The starting design was a minibinder of 91 residues, modelled with one of its strands paired against a strand of its target, molybdenum cofactor guanylyltransferase from an unclassified Cellvibrio. Every structure and every shift in binding described here was computed, not measured.

The target's sequence: MEKAIAVVLAGGRSSRMGGQPKCLCSLGEERIIDSLLSRLTPQVDEILLNIAPDSTLAEDIFRHPTHRPAHISVVKDLYSPFSGPLAGIASSMQYLRVANSAVNWLLSVASDTPFIPTDLYSRFLQATTLHNNHVYVAKHNHQQQYVFALWNISLLPQLDAILRSTKKYRMQDILRLLQAVTVDFSNSEENAFFNVNTPQDLIAAHSISAQYKDPSDLPRYR

The starting binder's sequence: MERITPEEGLEFFKKLYEENPNAAHVNVVMLNLGGRSKEEVEKLKEEILEELEKNFEGVIVEEQEDALIIYAPDREVSRKVLEAVLKILER

Modelled complex:
């Protein structure tokens, strides 16, 4: 089986709330990033943590290590600071190419989504067997989740060209240009792609988190 | 193998970012042993630290009360560290 690799995108302007990284905000006993990692770690062999070039976010994350052993590689943006999610994706592809990785796919996830599906990677991988395409994007309850996508690493030259151009593109425009295939997650839990953008969202997330106190689908170790 | 405190871990990241501001890559295995008795945590830490000392070079370990952060010199080493840690935890 091909190695499963995901990038957590924590390097953009939209990753902050009140001058603080959103993913470090508390959900009671854990942080948003801890909830995300607990759900992501069992699904993949490696996590790339994408951060801004001058960020100390990785050290802050590691202050509270996950209960599951996690292989994390910290990847800094190689493009202009705050160039959006695509920069983190392309920088991660560059890292994988330089590391001579024998992988074809990279899953991107947002850092502000603590309740991601526990079958996120497998649902995307299944779609690659049904549709021959280079990028697949999540849809949940009739809304595309533009940061949640599976990318063929062969797209790196196209993504690099987009990022080096003078025109700024929104993620939805890039996905349309690349003719992304939609993967429907509407049968997942209602809160599966809930993202935290405001203090009100954080209050709601705290309530949702109380419902998932013991995620029973995670593997157990001694 | 080098062992460091959490305070020294902060200095390690600061140096790493200063020396490699544009292309720094850090390869880490992190694990939390909490939710176990203190005796079991110490036993697992000892087993993991002995494995790292015996079979790995260039690894830096930050010890926390109930956790380990294991910094590897490259991606291949961190992958092998993860495999070794998982074997210990599955026993």
């Amino acid at each position: 089986m091909e190695k499963a690799i995901a990038v957590v995108l924590a390097g953009g302007r939209s990753s902050r709330m009140g001058g603080q990284p959103k993913c470090l905000c508390s959900l009671g006993e854990e942080r948003i990033i801890d909830s995300l990692l607990s759900r992501l770690t069992p699904q993949v062999d490696e996590i790339l943590l994408n951060i801004a070039p001058d960020s100390t976010l990785a050290e802050d994350i590691f202050r509270h290590p996950t209960h599951r052993p996690a292989h994390i590689s910290v990847v800094k943006d190689l493009y202009s600071p705050f160039s959006g999610p695509l920069a983190g994706i392309a920088s991660s592809m560059q890292y994988l190419r330089v590391a001579n990785s024998a992988v074809n796919w990279l899953l991107s996830v947002a850092s502000d989504t603590p309740f991601i599906p526990t079958d996120l990677y497998s649902r995307f991988l299944q779609a690659t067997t049904l549709h021959n395409n280079h990028v697949y994007v999540a849809k949940h309850n009739h809304q595309q989740q533009y940061v949640f996508a599976l990318w063929n690493i062969s797209l790196l030259p196209q993504l690099d060209a987009i990022l080096r151009s003078t025109k700024k593109y929104r993620m939805q425009d890039i996905l349309r240009l690349l003719q992304a295939v939609t993967v429907d997650f509407s049968n997942s839990e209602e809160n599966a792609f809930f993202n935290v953008n405001t203090p009100q969202d954080l209050i709601a997330a705290h309530s949702i988190s109380a419902q998932y106190k013991d995620p029973s689908d995670l593997p157990r170790y001694r | 193998m080098e062992r460091i405190t959490p305070e020294e871990g902060l200095e390690f990241f600061k140096k790493l970012y200063e020396e490699n501001p544009n292309a720094a890559h850090v390869n880490v295995v992190m694990l939390n042993l909490g939710g176990r008795s203190k005796e079991e945590v110490e036993k697992l830490k000892e087993e993991i630290l002995e494995e790292l000392e015996k079979n790995f070079e260039g690894v830096i370990v930050e010890e926390q009360e109930d956790a380990l952060i294991i910094y590897a010199p490259d991606r291949e080493v961190s992958r092998k560290v993860l495999e070794a840690v998982l074997k210990i935890l599955e026993r």

Along the paired strand, binder V26, V28, M30 and N32 made backbone hydrogen bonds to target V74, I72, A70 and T66. The binder's first helix lay against target E59 and F62, while its third ran past target E46, H71 and P69 to the terminal Y221 and R222. Each round mutated the best design so far, and only improvements were carried forward.

The first round tried N27D, at a strand asparagine that hydrogen bonded to target S73 and Y95. The model found the result less likely to bind. Aspartate kept both bonds, but binder V26 and M30 each lost some packing, so the added charge may have unsettled the strand.

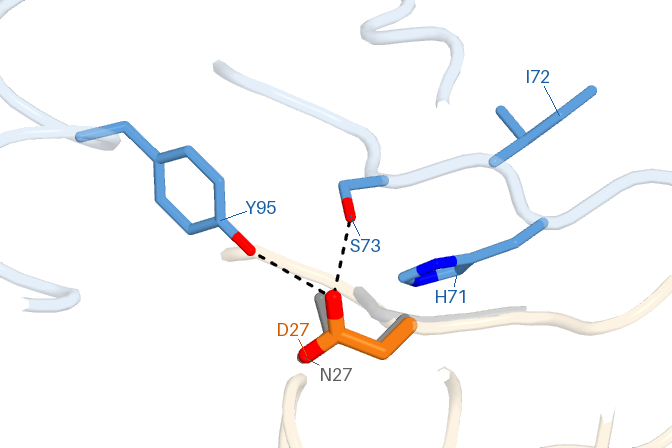
N27D is shown with the old side chain in gray, the new in orange, and target H71, I72, S73 and Y95 in blue. Each close-up shows one of several predicted models, with close polar atoms joined by dashes; a bond that most other predictions lack is treated as absent in the text.

Next came E90F, at the end of the third helix, where the glutamate rested on target Y221. Binding became far less likely, by the model. The binder could not be placed with confidence, leaving no reliable contacts to explain why.

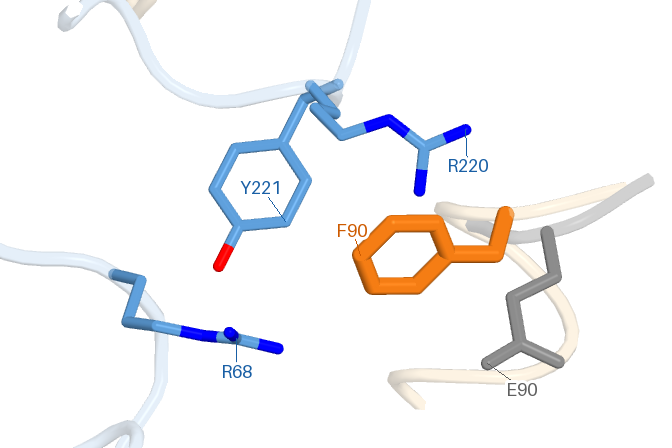
E90F is shown with target R68, R220 and Y221.

E11K and F13I arrived together in the first helix. Binder E11 had no lasting contact with the target, while F13 lay against target E59 and F62. This design was predicted to be more likely to bind, and both mutations were kept. Isoleucine held the same partners and lysine found none, while binder L10 gained target R63 and binder M30 gained target A70. A smaller side chain may have let the helix settle, but neither mutation was tested alone.

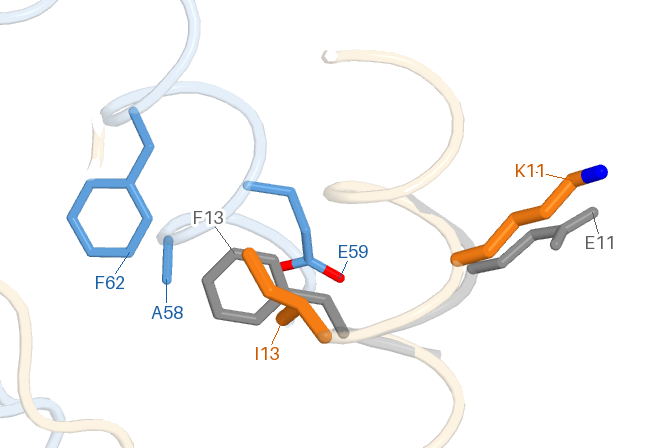
F13I and E11K are shown with target A58, E59 and F62.

N27H returned to the asparagine bonded to target S73 and Y95. The modelled chance of binding stayed about the same, so asparagine remained. Histidine kept the bond to S73 and leaned on Y95 instead, apparently an even trade.

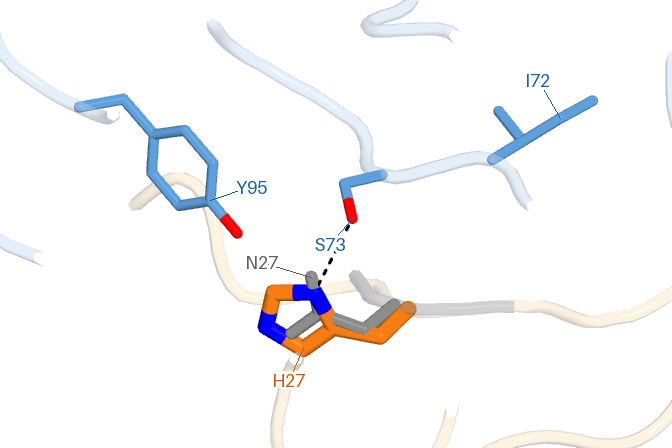
N27H is shown with target I72, S73 and Y95.

M30I changed a strand methionine nestled among target F62, P65, T66, A70 and I72. By the model, this binder was far less likely to bind. Isoleucine kept the backbone bond to A70 but packed against only F62 and P65, and binder N32 and L89 lost backbone bonds to target T66 and R222. A poor local fit may have spread along the interface.

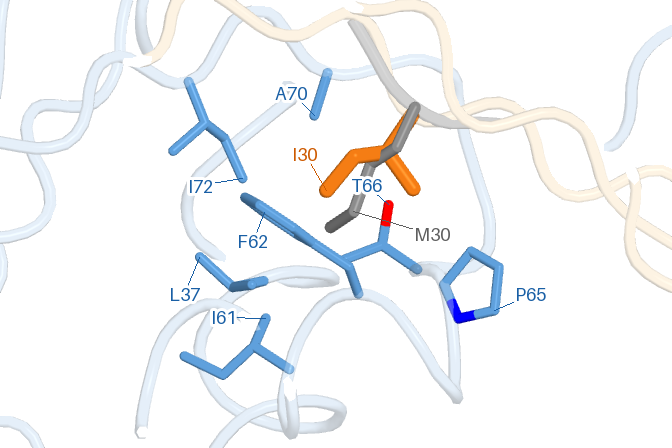
M30I is shown among target residues including F62, P65, T66, A70 and I72.

N32Q lengthened a strand side chain that bonded to the backbone of target P65 and touched P65 and H67. The model judged binding less likely. Glutamine still lay along that loop but lost the bond to P65, suggesting that asparagine's shorter reach suited the gap.

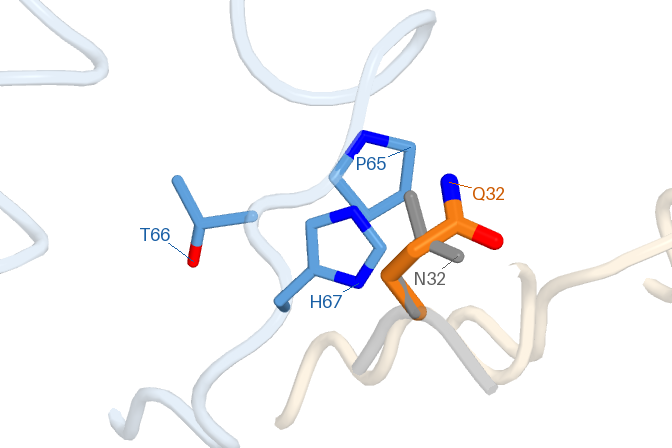
N32Q is shown with target P65, T66 and H67.

M30T revisited the methionine that reached target F62, P65, T66, A70 and I72. It came out more likely to bind in the model and became the best design so far. Threonine had the same direct contacts as isoleucine, so those cannot explain the difference. This time, though, binder V26 gained packing on target F62 and binder V28 on target I72. Perhaps the smaller, more polar side chain let the strand sit closer.

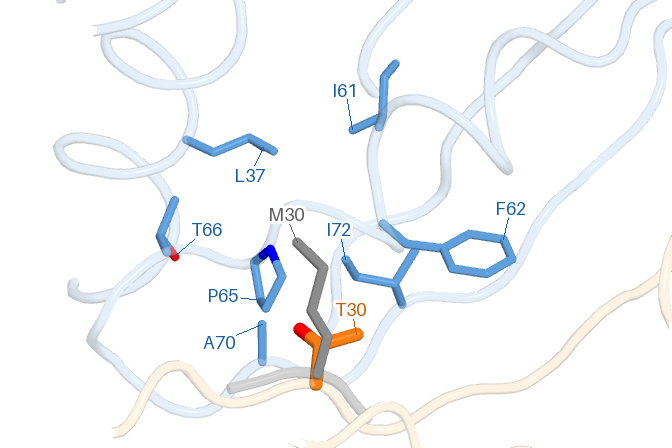
M30T is shown among target residues including F62, P65, T66, A70 and I72.

On this new background, N27H again replaced the partner of target S73 and Y95. Predicted binding was about as likely as before, and the mutation was dropped. Histidine made both hydrogen bonds and touched the Y95 ring, so it seemed a workable substitute with no clear advantage.

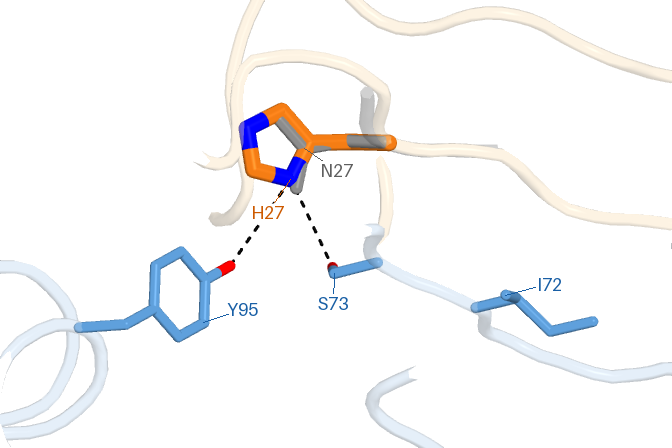
N27H is shown beside target I72, S73 and Y95.

P21Q altered a loop proline that only grazed target K76. The model rated the design far less likely to bind. Glutamine found no stable partner, and binder V28 and Q64 lost packing on target I72 and a bond to target R63, respectively. Proline restricts the backbone, so it may have held the loop in a shape that supported the interface.

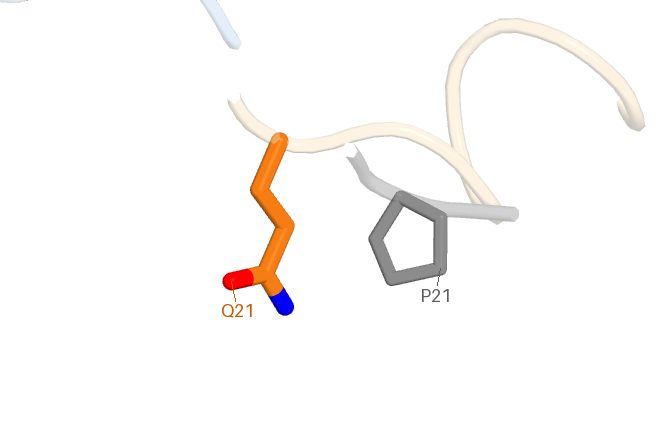
P21Q is shown with the old binder laid onto the new pose and no target residue near enough to draw.

The next round made L82F in the third helix, where leucine sat against target P69 and H71. The binder was now more likely to bind, by the model, and the mutation was carried forward. Phenylalanine kept both partners and added target D45 and A70, although binder V85 lost touch with P69. The broad ring probably covered this surface more fully.

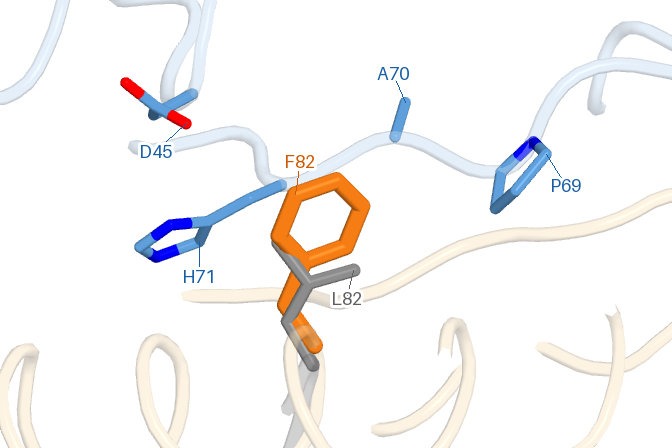
L82F is shown with target D45, P69, A70 and H71.

R36M replaced a loop arginine that bonded to the backbone of target R222. The computed likelihood of binding fell. Methionine, whose side chain cannot donate that hydrogen bond, made no lasting contact, so a tether to the target's tail was probably what went missing.

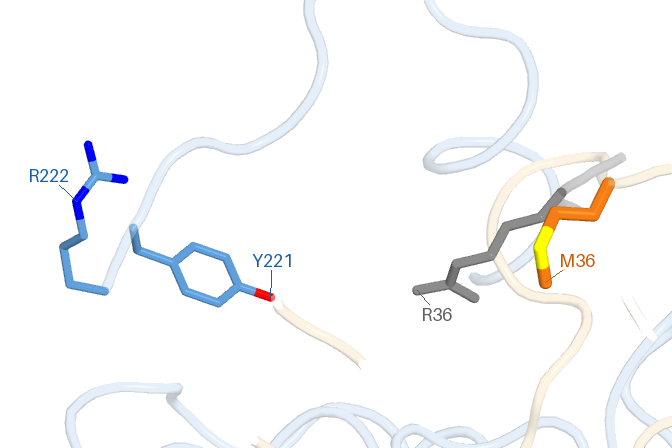
R36M is shown with target Y221 and R222.

L68I, in the fourth strand, changed a leucine that just brushed target P65. The model saw binding as about equally likely, and leucine stayed. Isoleucine was similarly remote, which presumably made the swap unimportant.

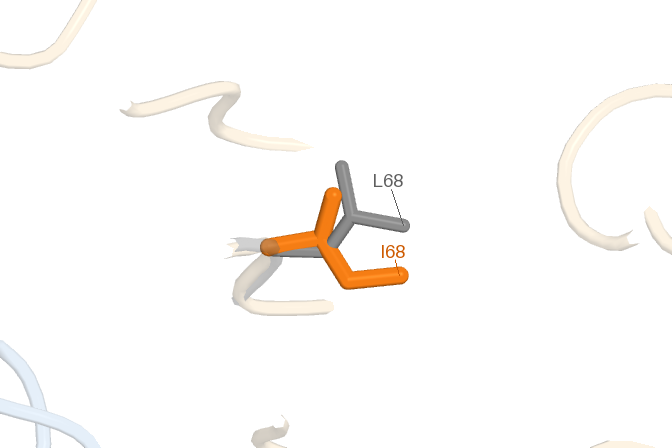
L68I is shown with no target residue near enough to draw.

T30L replaced the threonine that touched target P65 and shared a backbone bond with target A70. This made binding less likely in the model. Leucine kept the bond but exchanged P65 for target F62 and I72. Reaching these hydrophobic residues was not enough, consistent with a site that preferred a small, polar side chain.

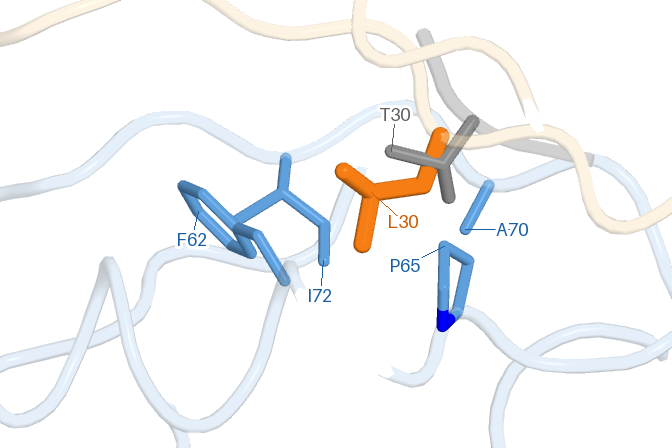
T30L is shown with target F62, P65, A70 and I72.

R79N removed a third-helix arginine that lay on target H71, near the like charge of target K3. The variant was less likely to bind, according to the model. Asparagine relieved the charge pairing and bonded to H71, but binder R75 and L89 lost bonds to target S101 and R222. Those losses may have outweighed the local gain.

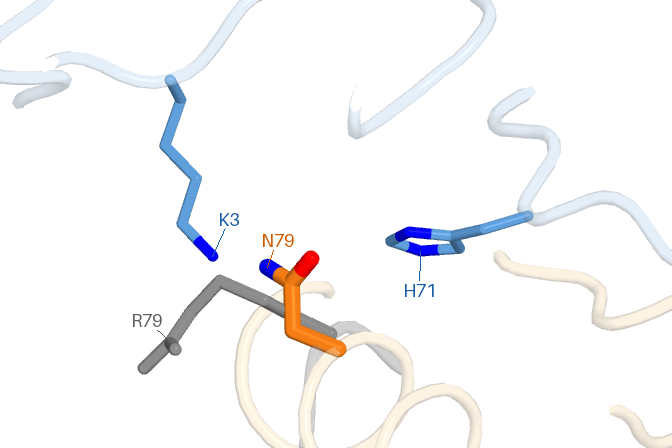
R79N is shown with target K3 and H71.

H25Y changed a strand histidine that bonded to the backbone of target V74 and touched target Y95. The predicted likelihood of binding hardly moved, so histidine was retained. Tyrosine lay against target S73 and Y95 without that bond, and binder N27 gained a bond to target H71 as binder S78 lost one. Gains and losses seemed to cancel.

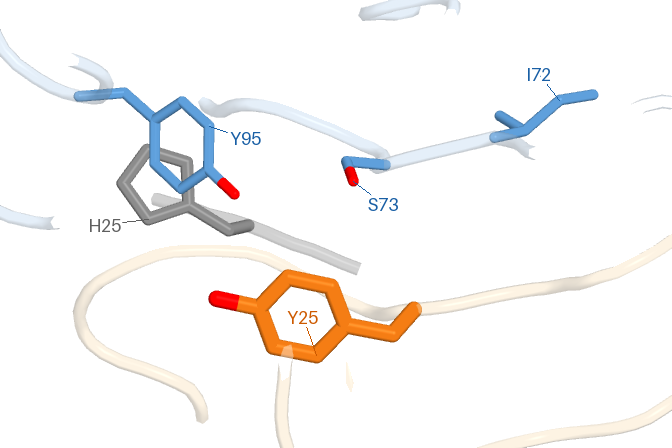
H25Y is shown with target I72, S73 and Y95, the old binder laid onto the new pose.

L10W enlarged a first-helix leucine resting on target R63. The model made this design less likely to bind. Tryptophan kept R63 and also reached target E59, so the contacts did not explain the decline, though its bulk may have been awkward there.

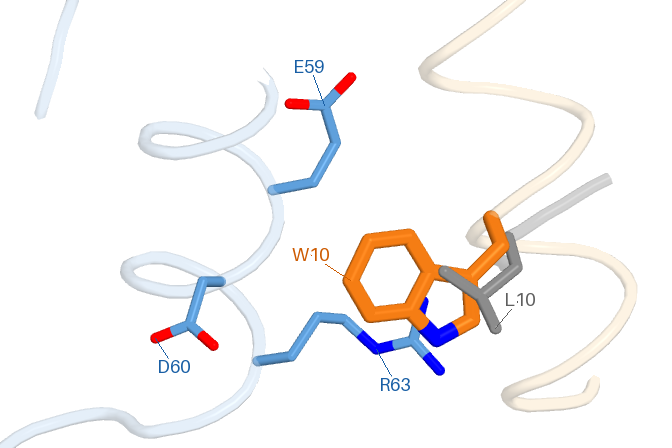
L10W is shown with target E59, D60 and R63.

R75Y replaced a third-helix arginine that formed a salt bridge with target E46, bonded to target S101 and lay against target Y95. Binding was predicted to be less likely. Tyrosine hydrogen bonded to E46 and touched target H71 and A99, but a neutral ring probably could not make up for the lost charge pair and other contacts.

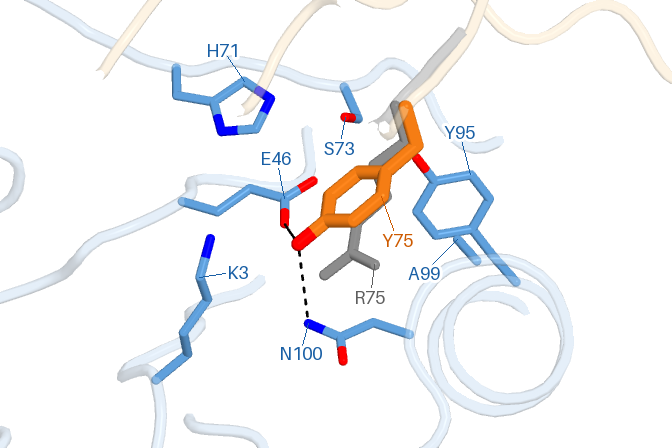
R75Y is shown among target residues including E46, H71, Y95 and A99.

P6K changed a first-helix proline whose backbone bonded to target R63. By the model, the binder was about as likely to bind, and proline stayed. Lysine preserved the bond, probably because it did not depend on the side chain.

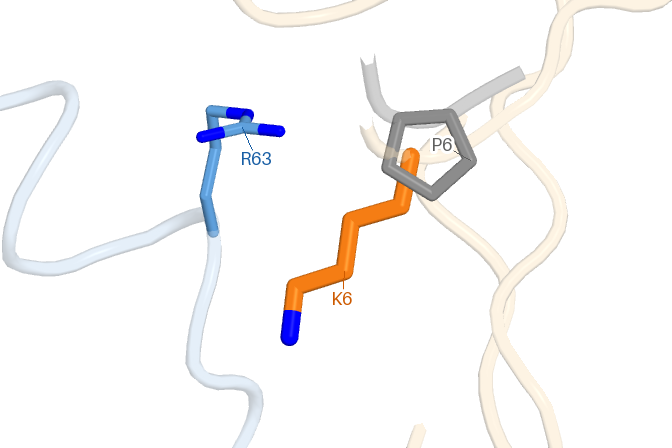
P6K is shown with target R63.

The best design overall carried E11K, F13I, M30T and L82F. The model found it far more likely to bind than the starting design and was confident of its interface.

Its sequence: MERITPEEGLKFIKKLYEENPNAAHVNVVTLNLGGRSKEEVEKLKEEILEELEKNFEGVIVEEQEDALIIYAPDREVSRKVFEAVLKILER

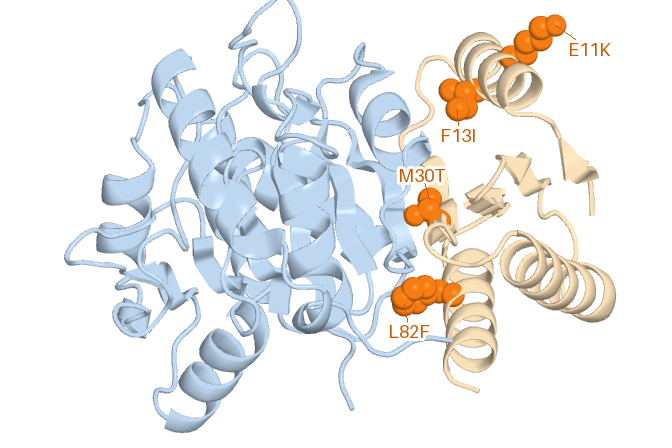
The final complex is shown with the target in pale blue, the binder in pale orange, and the side chains that differ from the start as orange spheres.

For this target, the predictions favored a binder strand paired with target A70, I72 and V74. On that strand they preferred a neutral hydrogen bonding residue at 27, asparagine or histidine, a small polar threonine at 30, and asparagine at 32 to reach the backbone of target P65. Around it they favored moderately sized aliphatic residues at binder 10 and 13, the latter tested only alongside E11K, and phenylalanine at 82 over target P69 and H71. Arginines were preferred at binder 75 for target E46, at 36 for the target's tail, and at 79 despite the nearby like charge. The predictions argued against aspartate at 27, isoleucine or leucine at 30, glutamine at 32, tryptophan at 10 and phenylalanine in place of binder E90. They also favored keeping binder P21, even though it scarcely met the target.